# Mutating a minibinder against a Caulobacteraceae lipoprotein

The starting design was an 80-residue minibinder that sat with its second strand along an edge of its target, a Caulobacteraceae lipoprotein.

Target sequence: MKKMVLLALLGLSACETASNRFDVRVGDGEVIGAEFRLCGRQVPLSRSGDRFTGVQPARCEGHGEIQVSFADRQAATCHIGYVTPGLDQVFDFIVRDGRCEAVV

Starting binder: ERTFNVKLPDGGTIRLPVPENLEPERFEIEREKEGGRWIIEVILISENGKELTKIIDLKNEEIAKEIYEAIKKVLEEELQ

Modelled complex:
């Protein structure tokens, strides 16, 4: 008996859609865009005010980056922790003074 | 709905939601290697014997250990 078959039979509602979400808040500077990078893919994040958000579109597993672009200064890089597609994960960052820092 | 928030050393947060009709009082957690991937099985058990099983599947051994330990720590603190 396979565990996957037993799980499907016993808990159909237990199969929840997992998501890997990214949230970048801009504390200062003129941010013009942000990009999520994983598995050789580059996906722009959606902007809402001073926040950039996104969900990874594929089932990529591994470490990734978010690159934050500014109008007249060097880009900042957010180092994403390990992304696990089967987990519901949230990665939050704040960008200040040209630096990207993870939020607890 | 109750959600266990599990923070990882690398800054990510795992969310483990639990249905409102399940009030877990104890848990079981196992980690085993299967076919080149790591499987983490988390079983949440209510007082009346209802169970919720969550399966986590990934390829990286060290990360699987970190996830296992982080989930175990939170559940021990929250459930006893």
């Amino acid at each position: 008996m396979k565990k996957m078959v037993l799980l499907a039979l016993l808990g159909l509602s237990a199969c929840e859609t997992a998501s890997n979400r990214f949230d970048v808040r801009v504390g200062d500077g003129e941010v013009i865009g942000a990009e999520f990078r994983l598995c050789g893919r580059q996906v722009p994040l959606s902007r809402s005010g001073d926040r950039f958000t996104g969900v990874q579109p594929a089932r990529c597993e591994g470490h990734g980056e978010i690159q934050v672009s500014f109008a007249d200064r060097q880009a900042a890089t957010c180092h994403i922790g390990y992304v696990t597609p089967g987990l519901d994960q949230v990665f939050d960052f704040i960008v200040r003074d040209g630096r990207c820092e993870a939020v607890v | 709905e109750r959600t266990f928030n599990v923070k990882l050393p690398d800054g990510g947060t795992i969310r483990l939601p639990v249905p409102e009709n399940l009030e877990p009082e104890r848990f079981e957690i196992e980690r085993e290697k299967e076919g080149g991937r790591w499987i983490i099985e988390v079983i949440l058990i209510s007082e009346n014997g209802k169970e919720l099983t969550k399966i986590i599947d990934l390829k990286n051994e060290e990360i699987a250990k970190e996830i296992y330990e982080a989930i175990k720590k939170v559940l021990e603190e929250e459930l006893q």

Residues below belong to the binder unless marked as the target's. Thr13 and Arg15 formed backbone hydrogen bonds with target Val90 and Asp88, respectively. Ile14, Ile56 and Ile67 gathered around target Leu87, while Asp10, Asn60 and Ile63 met target Tyr82. Arg37 formed a salt bridge with target Glu61, which Lys59 also contacted, and Lys7 reached target Val104.

All structures and changes in binding here were computed from modelled interfaces, and none was measured. Each variant was built on the baseline, the best design up to that point, and compared with it.

## 1. p.Leu52Arg and p.Asn60Lys

With p.Leu52Arg in strand 5 and p.Asn60Lys in the following loop, predicted binding was greatly reduced. Asn60 had rested against target Tyr82, whereas Leu52 had no lasting target contact. The variant could not be placed reliably, so its contacts were unknown. Either added positive charge might have been responsible.

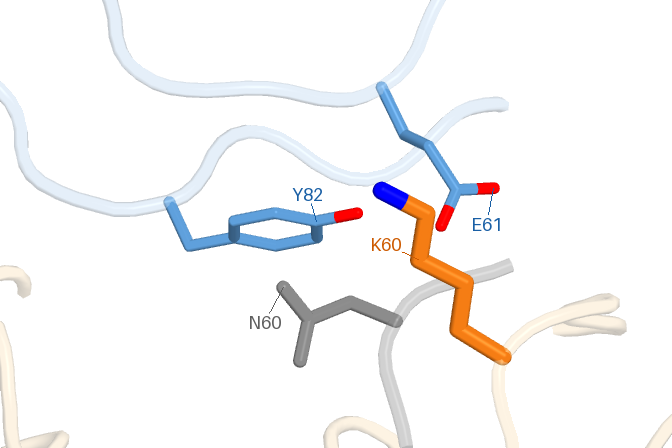
Binder p.Asn60Lys with target Glu61 and Tyr82, showing the old side chain in gray, the new one in orange and target residues in blue. In every panel, a dashed line is a polar contact in that particular model; only those that persist from model to model count as bonds in the text.

## 2. p.Lys7Arg and p.Leu58Thr

Pairing p.Lys7Arg in strand 1 with p.Leu58Thr in strand 5 gave much lower predicted affinity. Lys7 had hydrogen-bonded to the backbone of target Val104, and Leu58 had grazed target Glu61, Tyr82 and Thr84. No dependable arrangement emerged. Arginine preserved the charge, so the smaller, more polar threonine was a plausible but unproven cause.

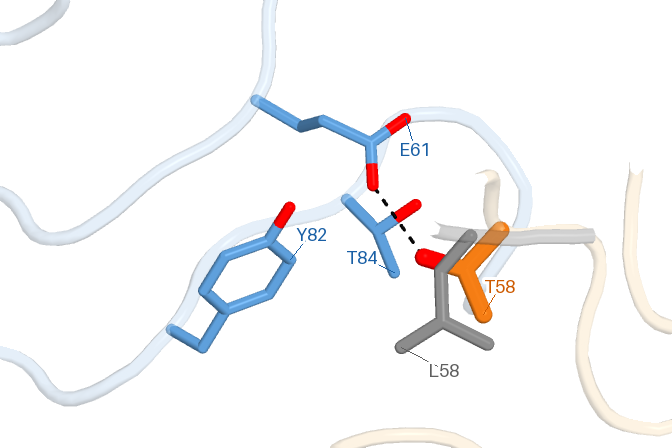
Binder p.Leu58Thr with target Glu61, Tyr82 and Thr84.

## 3. p.Ile14Lys and p.Asn60Gln

The mutations p.Ile14Lys in strand 2 and p.Asn60Gln in the loop were computed to be strongly unfavorable. Lys14 left target Leu87 and hydrogen-bonded to target Gln89 and the backbone of target Tyr82, while Gln60 lost the packing against that tyrosine. The binder shifted, trading its original strand pairing for a bond between Arg15 and target Val90. The new polar contacts apparently could not replace the hydrophobic fit.

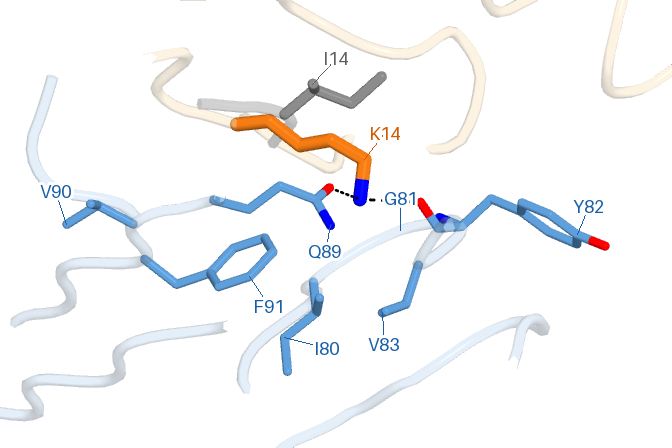
Binder p.Ile14Lys with target Ile80, Gly81, Tyr82, Val83, Gln89, Val90 and Phe91, the old binder overlaid on the new pose.

## 4. p.Thr13Val and p.Ile14Arg

Carrying p.Thr13Val and p.Ile14Arg in strand 2, this variant was far less likely to bind, by the model. Like lysine before it, Arg14 abandoned target Leu87 for target Gln89 and Phe91. In the shifted pose, Val13 lacked the backbone bond to target Val90, and Ile67 also came off target Leu87. A long, charged side chain again seemed a poor substitute for isoleucine.

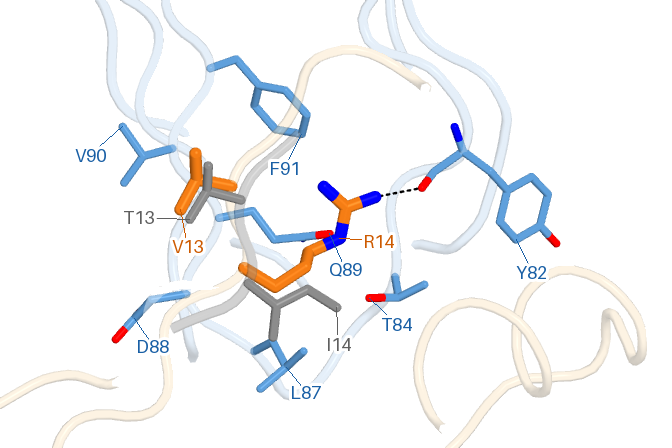
Binder p.Thr13Val and p.Ile14Arg with target Tyr82, Thr84, Leu87, Asp88, Gln89, Val90 and Phe91.

## 5. p.Glu32Leu and p.Leu58Lys

Combining p.Glu32Leu in strand 3 with p.Leu58Lys in strand 5 sharply reduced predicted binding. Glu32 had made no persistent target contact. Leu58 had lain near target Glu61, where a lysine might have found a partner, yet the model settled on no trustworthy complex. The cost of partly burying a charge was one possible explanation.

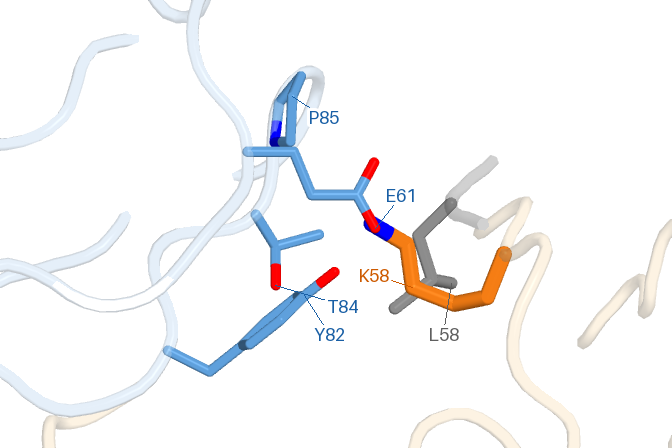
Binder p.Leu58Lys with target Glu61, Tyr82, Thr84 and Pro85.

## 6. p.Arg31Leu and p.Lys59Ala

After p.Arg31Leu in strand 3 and p.Lys59Ala in the loop, predicted affinity was lower. Position 31 stayed out of the interface. Ala59 kept the backbone hydrogen bond to target Glu61 but lost the packing that lysine had supplied. Removing a long, positive side chain beside that acid may have contributed.

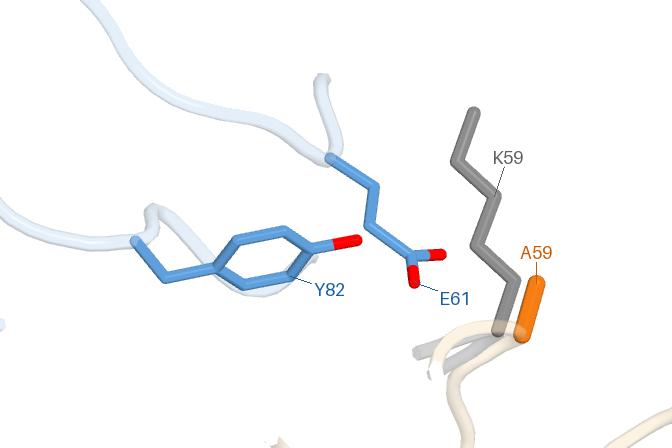
Binder p.Lys59Ala with target Glu61 and Tyr82.

## 7. p.Leu58Lys and p.Lys59Arg

The neighboring mutations p.Leu58Lys and p.Lys59Arg were computed to be highly unfavorable. Both original residues had been close to target Glu61, but the variant's placement was too uncertain to assign new contacts. Lys58 had now fared badly with two different partners, suggesting that the nearby acid did not make this a good site for a charge.

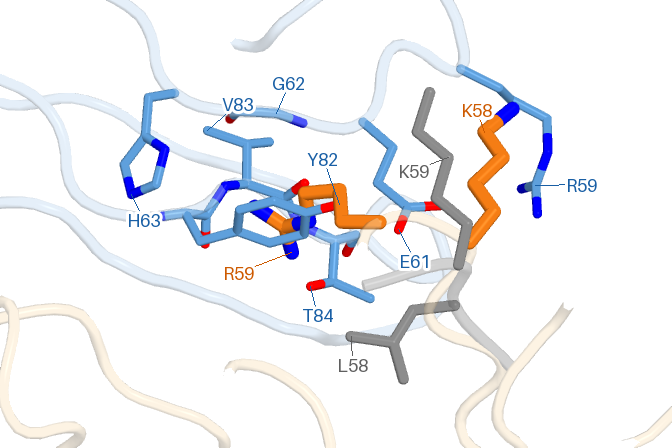
Binder p.Leu58Lys and p.Lys59Arg, overlaid on the earlier pose, with target residues including Glu61, Tyr82 and Thr84.

## 8. p.Gly11Tyr and p.Asn60Tyr

With p.Gly11Tyr in strand 2 and p.Asn60Tyr in the loop, predicted binding was improved. Gly11 had only brushed target Val103, whereas Tyr11 lay against target Gly81 and Tyr82 and made a backbone hydrogen bond to target Gln89. Tyr60 retained the contact with target Tyr82. As the binder shifted, Asp10 gained a backbone bond to target Gly81 and Arg15 lost its own to target Asp88.

The aromatic rings probably covered more of the surface around target Tyr82, though their separate contributions were unresolved. Both mutations entered the baseline.

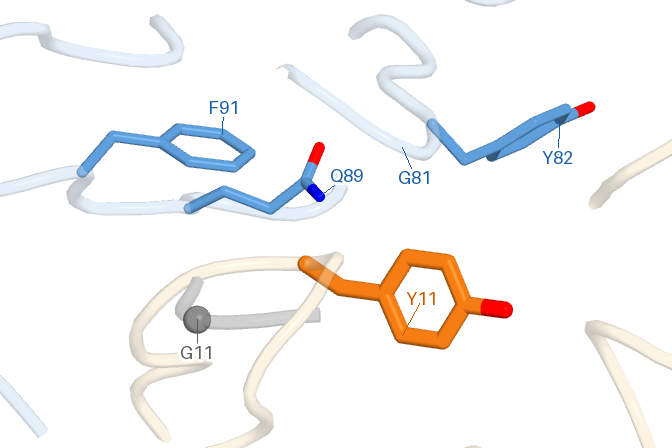
Binder p.Gly11Tyr with target Gly81, Tyr82, Gln89 and Phe91, the old binder overlaid on the new pose.

## 9. p.Gly12Tyr and p.Arg37His

Adding p.Gly12Tyr in strand 2 and p.Arg37His in strand 4 made the design much less likely to bind, by the model. Gly12 had skimmed target Val90 and Phe91, and Arg37 had paired with target Glu61. No reliable pose remained. A ring may have crowded the strand edge, while the shorter, mostly neutral histidine was unlikely to sustain the salt bridge.

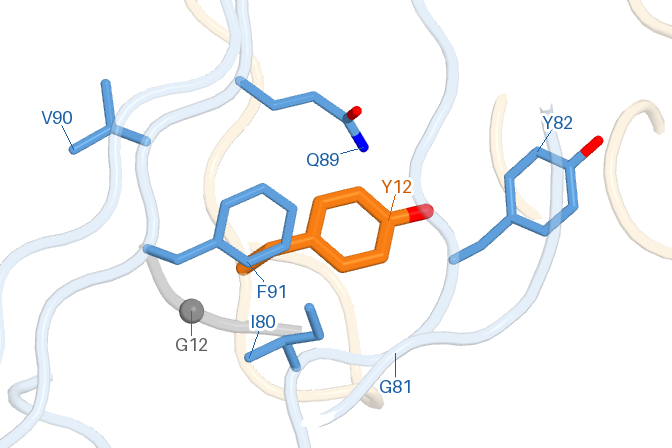
Binder p.Gly12Tyr with target Ile80, Gly81, Tyr82, Gln89, Val90 and Phe91.

## 10. p.Lys59Phe and p.Ile63Val

The loop mutation p.Lys59Phe, together with p.Ile63Val in the helix, lowered predicted affinity. Phe59 still contacted target Glu61 but lacked the backbone bond to target Tyr82, which Val63 continued to touch. The pose moved, and Tyr11 came off target Gly81. Lost charge or the smaller helix side chain could have loosened the fit.

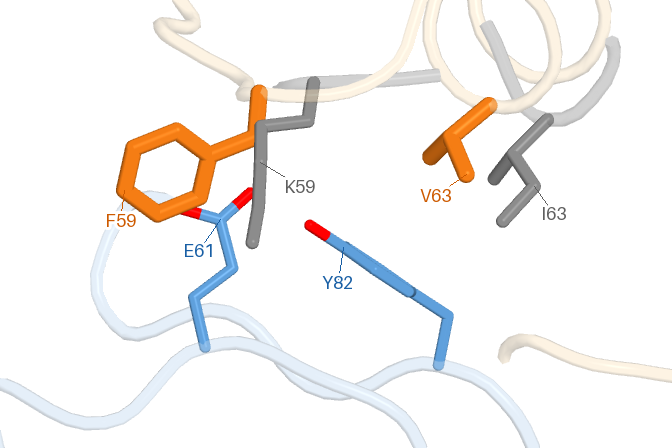
Binder p.Lys59Phe and p.Ile63Val with target Glu61 and Tyr82.

## 11. p.Tyr11Gly and p.Leu58Ile

For p.Tyr11Gly with p.Leu58Ile, predicted affinity was far lower. Glycine gave up the tyrosine's contacts with target Gly81, Tyr82 and Gln89. Leu58 had leaned on target Tyr82 in this baseline, but Ile58 met target Thr84 instead. Both positions thus left the target's aromatic ring, which probably contributed to the decline.

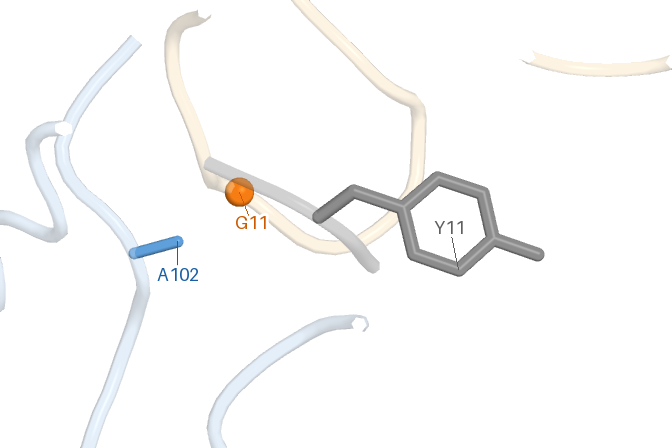
Binder p.Tyr11Gly with target Ala102, the old binder overlaid on the new pose.

## 12. p.Tyr11Gly and p.Lys50Glu

When p.Tyr11Gly accompanied p.Lys50Glu in strand 5, predicted binding was again greatly reduced. Gly11 made only glancing contacts, and Asp10 lost its backbone bond to target Gly81. Neither residue at position 50 engaged the target. The missing ring was therefore the simpler explanation, although an indirect effect of the charge reversal remained possible.

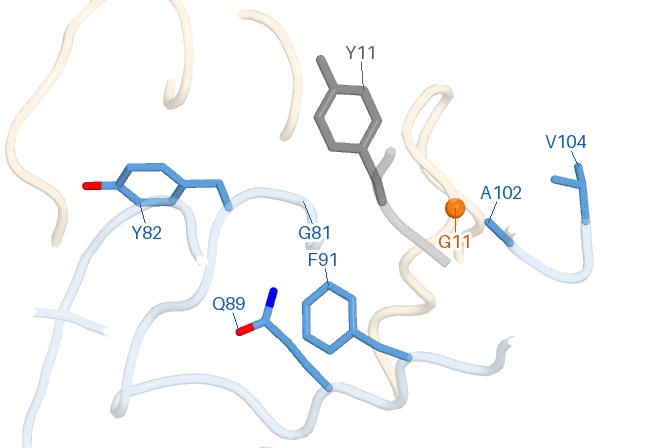
Binder p.Tyr11Gly with target Gly81, Tyr82, Gln89, Phe91, Ala102 and Val104.

## 13. p.Ile56Ala and p.Tyr60Lys

Together, p.Ile56Ala in strand 5 and p.Tyr60Lys in the loop were computed to be unfavorable. Ala56 still reached target Leu87, though with less hydrocarbon to offer. Lys60 scarcely met target Tyr82, and Leu58 lost its packing there too. Thinner coverage of either target residue could have explained the result.

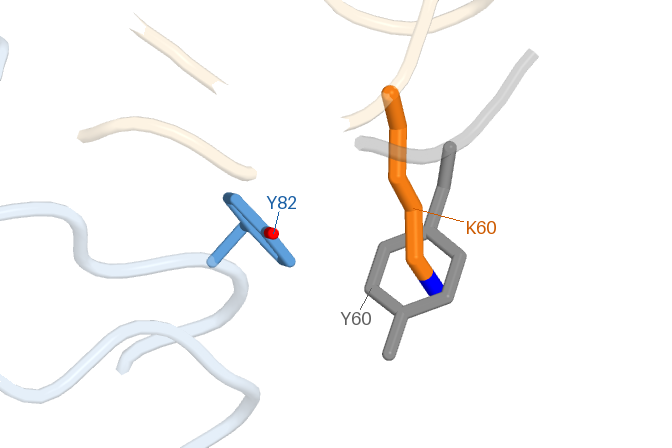
Binder p.Tyr60Lys with target Tyr82.

## 14. p.Arg37His and p.Lys54Ile

The variant bearing p.Arg37His in strand 4 and p.Lys54Ile in strand 5 was less likely to bind, by the model. His37 lost the salt bridge to target Glu61, and Ile54 lost lysine's faint contacts with target Leu87 and Asp88. The binder also shifted. Both histidine variants were consistent with a useful role for Arg37, but neither isolated it.

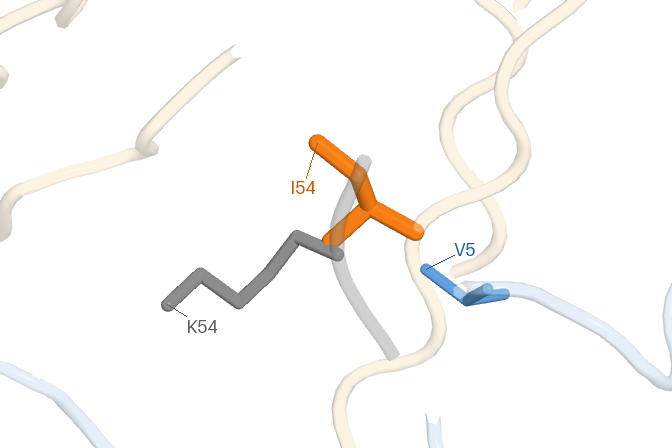
Binder p.Lys54Ile with target Val5, the old binder overlaid on the new pose.

## 15. p.Tyr11Leu and p.Ile56Glu

Introducing p.Tyr11Leu and p.Ile56Glu left predicted affinity much lower. Leu11 preserved the contacts with target Tyr82 and Gln89 but no longer covered target Gly81. Glu56 left target Leu87 and only grazed target Gly86. A carboxylate probably suited that hydrophobic patch poorly, and the loss of the ring may have added to the cost.

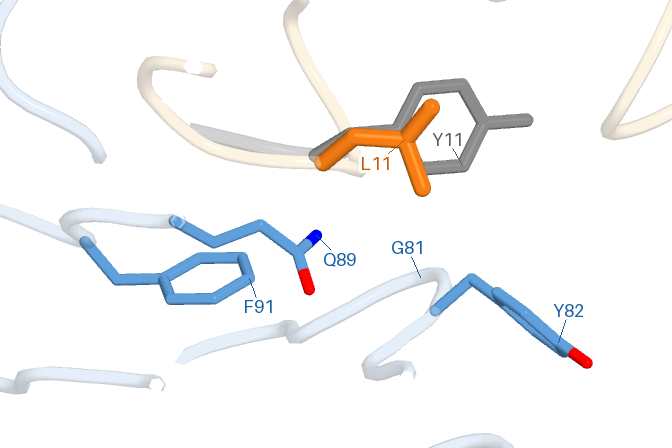
Binder p.Tyr11Leu with target Gly81, Tyr82, Gln89 and Phe91.

## 16. p.Lys54Tyr and p.Leu58Gln

In strand 5, p.Lys54Tyr and p.Leu58Gln were computed to be very unfavorable. Tyr54 found no stable partner. Gln58 exchanged leucine's contact with target Tyr82 for packing and a hydrogen bond at target Thr84, while Asp10 lost its backbone bond to target Gly81. The added hydrogen bond apparently did not repay those losses.

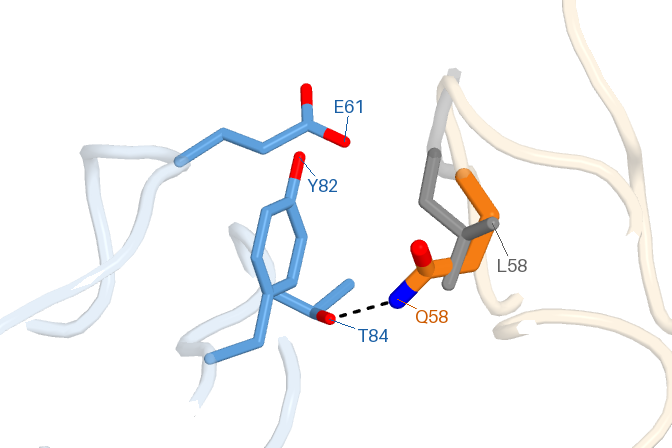
Binder p.Leu58Gln with target Glu61, Tyr82 and Thr84, the old binder overlaid on the new pose.

## 17. p.Glu41Lys and p.Leu58Ile

With p.Glu41Lys in strand 4 and p.Leu58Ile in strand 5, predicted affinity was much higher. Ile58 rested against target Tyr82 as leucine had, and position 41 remained outside the interface. Arg15 regained its backbone bond to target Asp88 and its packing against target Asp88 and Val90.

Contacts at the mutated sites did not explain the gain. Isoleucine's branching or the charge reversal may have adjusted the fit. Because Ile58 had fared poorly alongside Gly11, any benefit it offered seemed to depend on its surroundings. Both mutations joined the baseline.

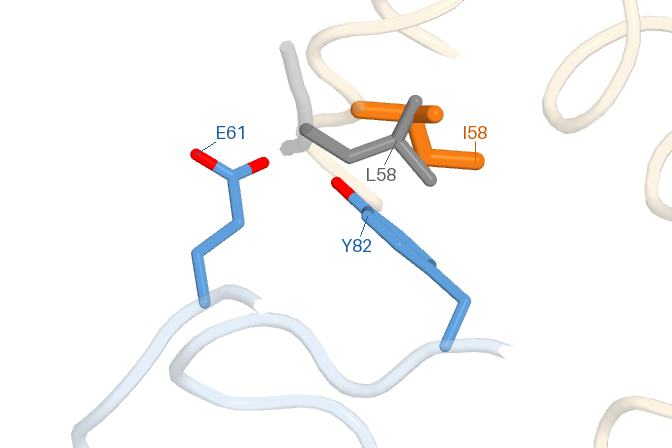
Binder p.Leu58Ile with target Glu61 and Tyr82.

## 18. p.Tyr11Gly and p.Ile14Leu

The strand 2 mutations p.Tyr11Gly and p.Ile14Leu reduced predicted binding by a wide margin. Leu14 maintained the contact with target Leu87, but Gly11 lost the hold on target Gly81, Tyr82 and Gln89. The pose shifted and Asp10 lost its backbone bond to target Gly81. Every return to glycine had broken that bond, suggesting that Tyr11 also helped position its neighbor.

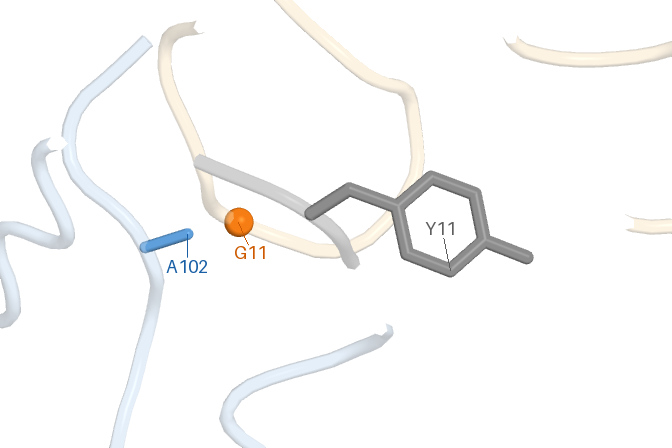
Binder p.Tyr11Gly with target Ala102, the old binder overlaid on the new pose.

## The resulting design and what the target favored

Variant 17 was the best overall, carrying p.Gly11Tyr, p.Glu41Lys, p.Leu58Ile and p.Asn60Tyr. Its predicted binding was greatly improved over the start, and its interface was modelled with confidence.

Final binder: ERTFNVKLPDYGTIRLPVPENLEPERFEIEREKEGGRWIIKVILISENGKELTKIIDIKYEEIAKEIYEAIKKVLEEELQ

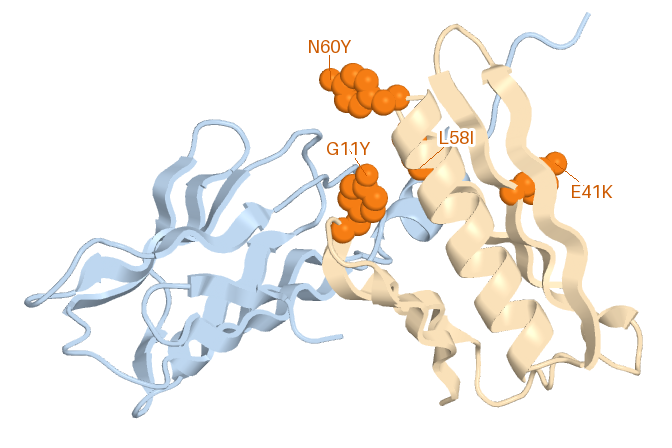
The whole final complex, with the target in pale blue, the binder in pale orange and side chains that differ from the start as orange spheres.

The predictions favored a binder that paired with the target's backbone and enclosed its exposed tyrosine and leucine. Since mutations came in pairs, the preferences at individual positions remained inferences. Around target Tyr82, the favored residues were aromatic at binder positions 11 and 60 and branched hydrophobic at 58 and 63, with the strongest evidence for Tyr11. Target Leu87 was best served by aliphatic side chains at 14 and 56.

The favored polar contacts included backbone bonds from Asp10, Thr13 and Arg15 to target Gly81, Val90 and Asp88, respectively. Long, positive side chains suited the acidic sites, with Arg15 at target Asp88 and Arg37 and Lys59 near target Glu61.

The predictions argued against glycine at 11, charges at 14 or 56, polar or charged residues at 58, lysine or glutamine at 60 and, more tentatively, bulk at 12. Variants that gained side-chain hydrogen bonds at 14 or 58 while giving up packing on target Leu87 or Tyr82 all had much lower predicted affinity.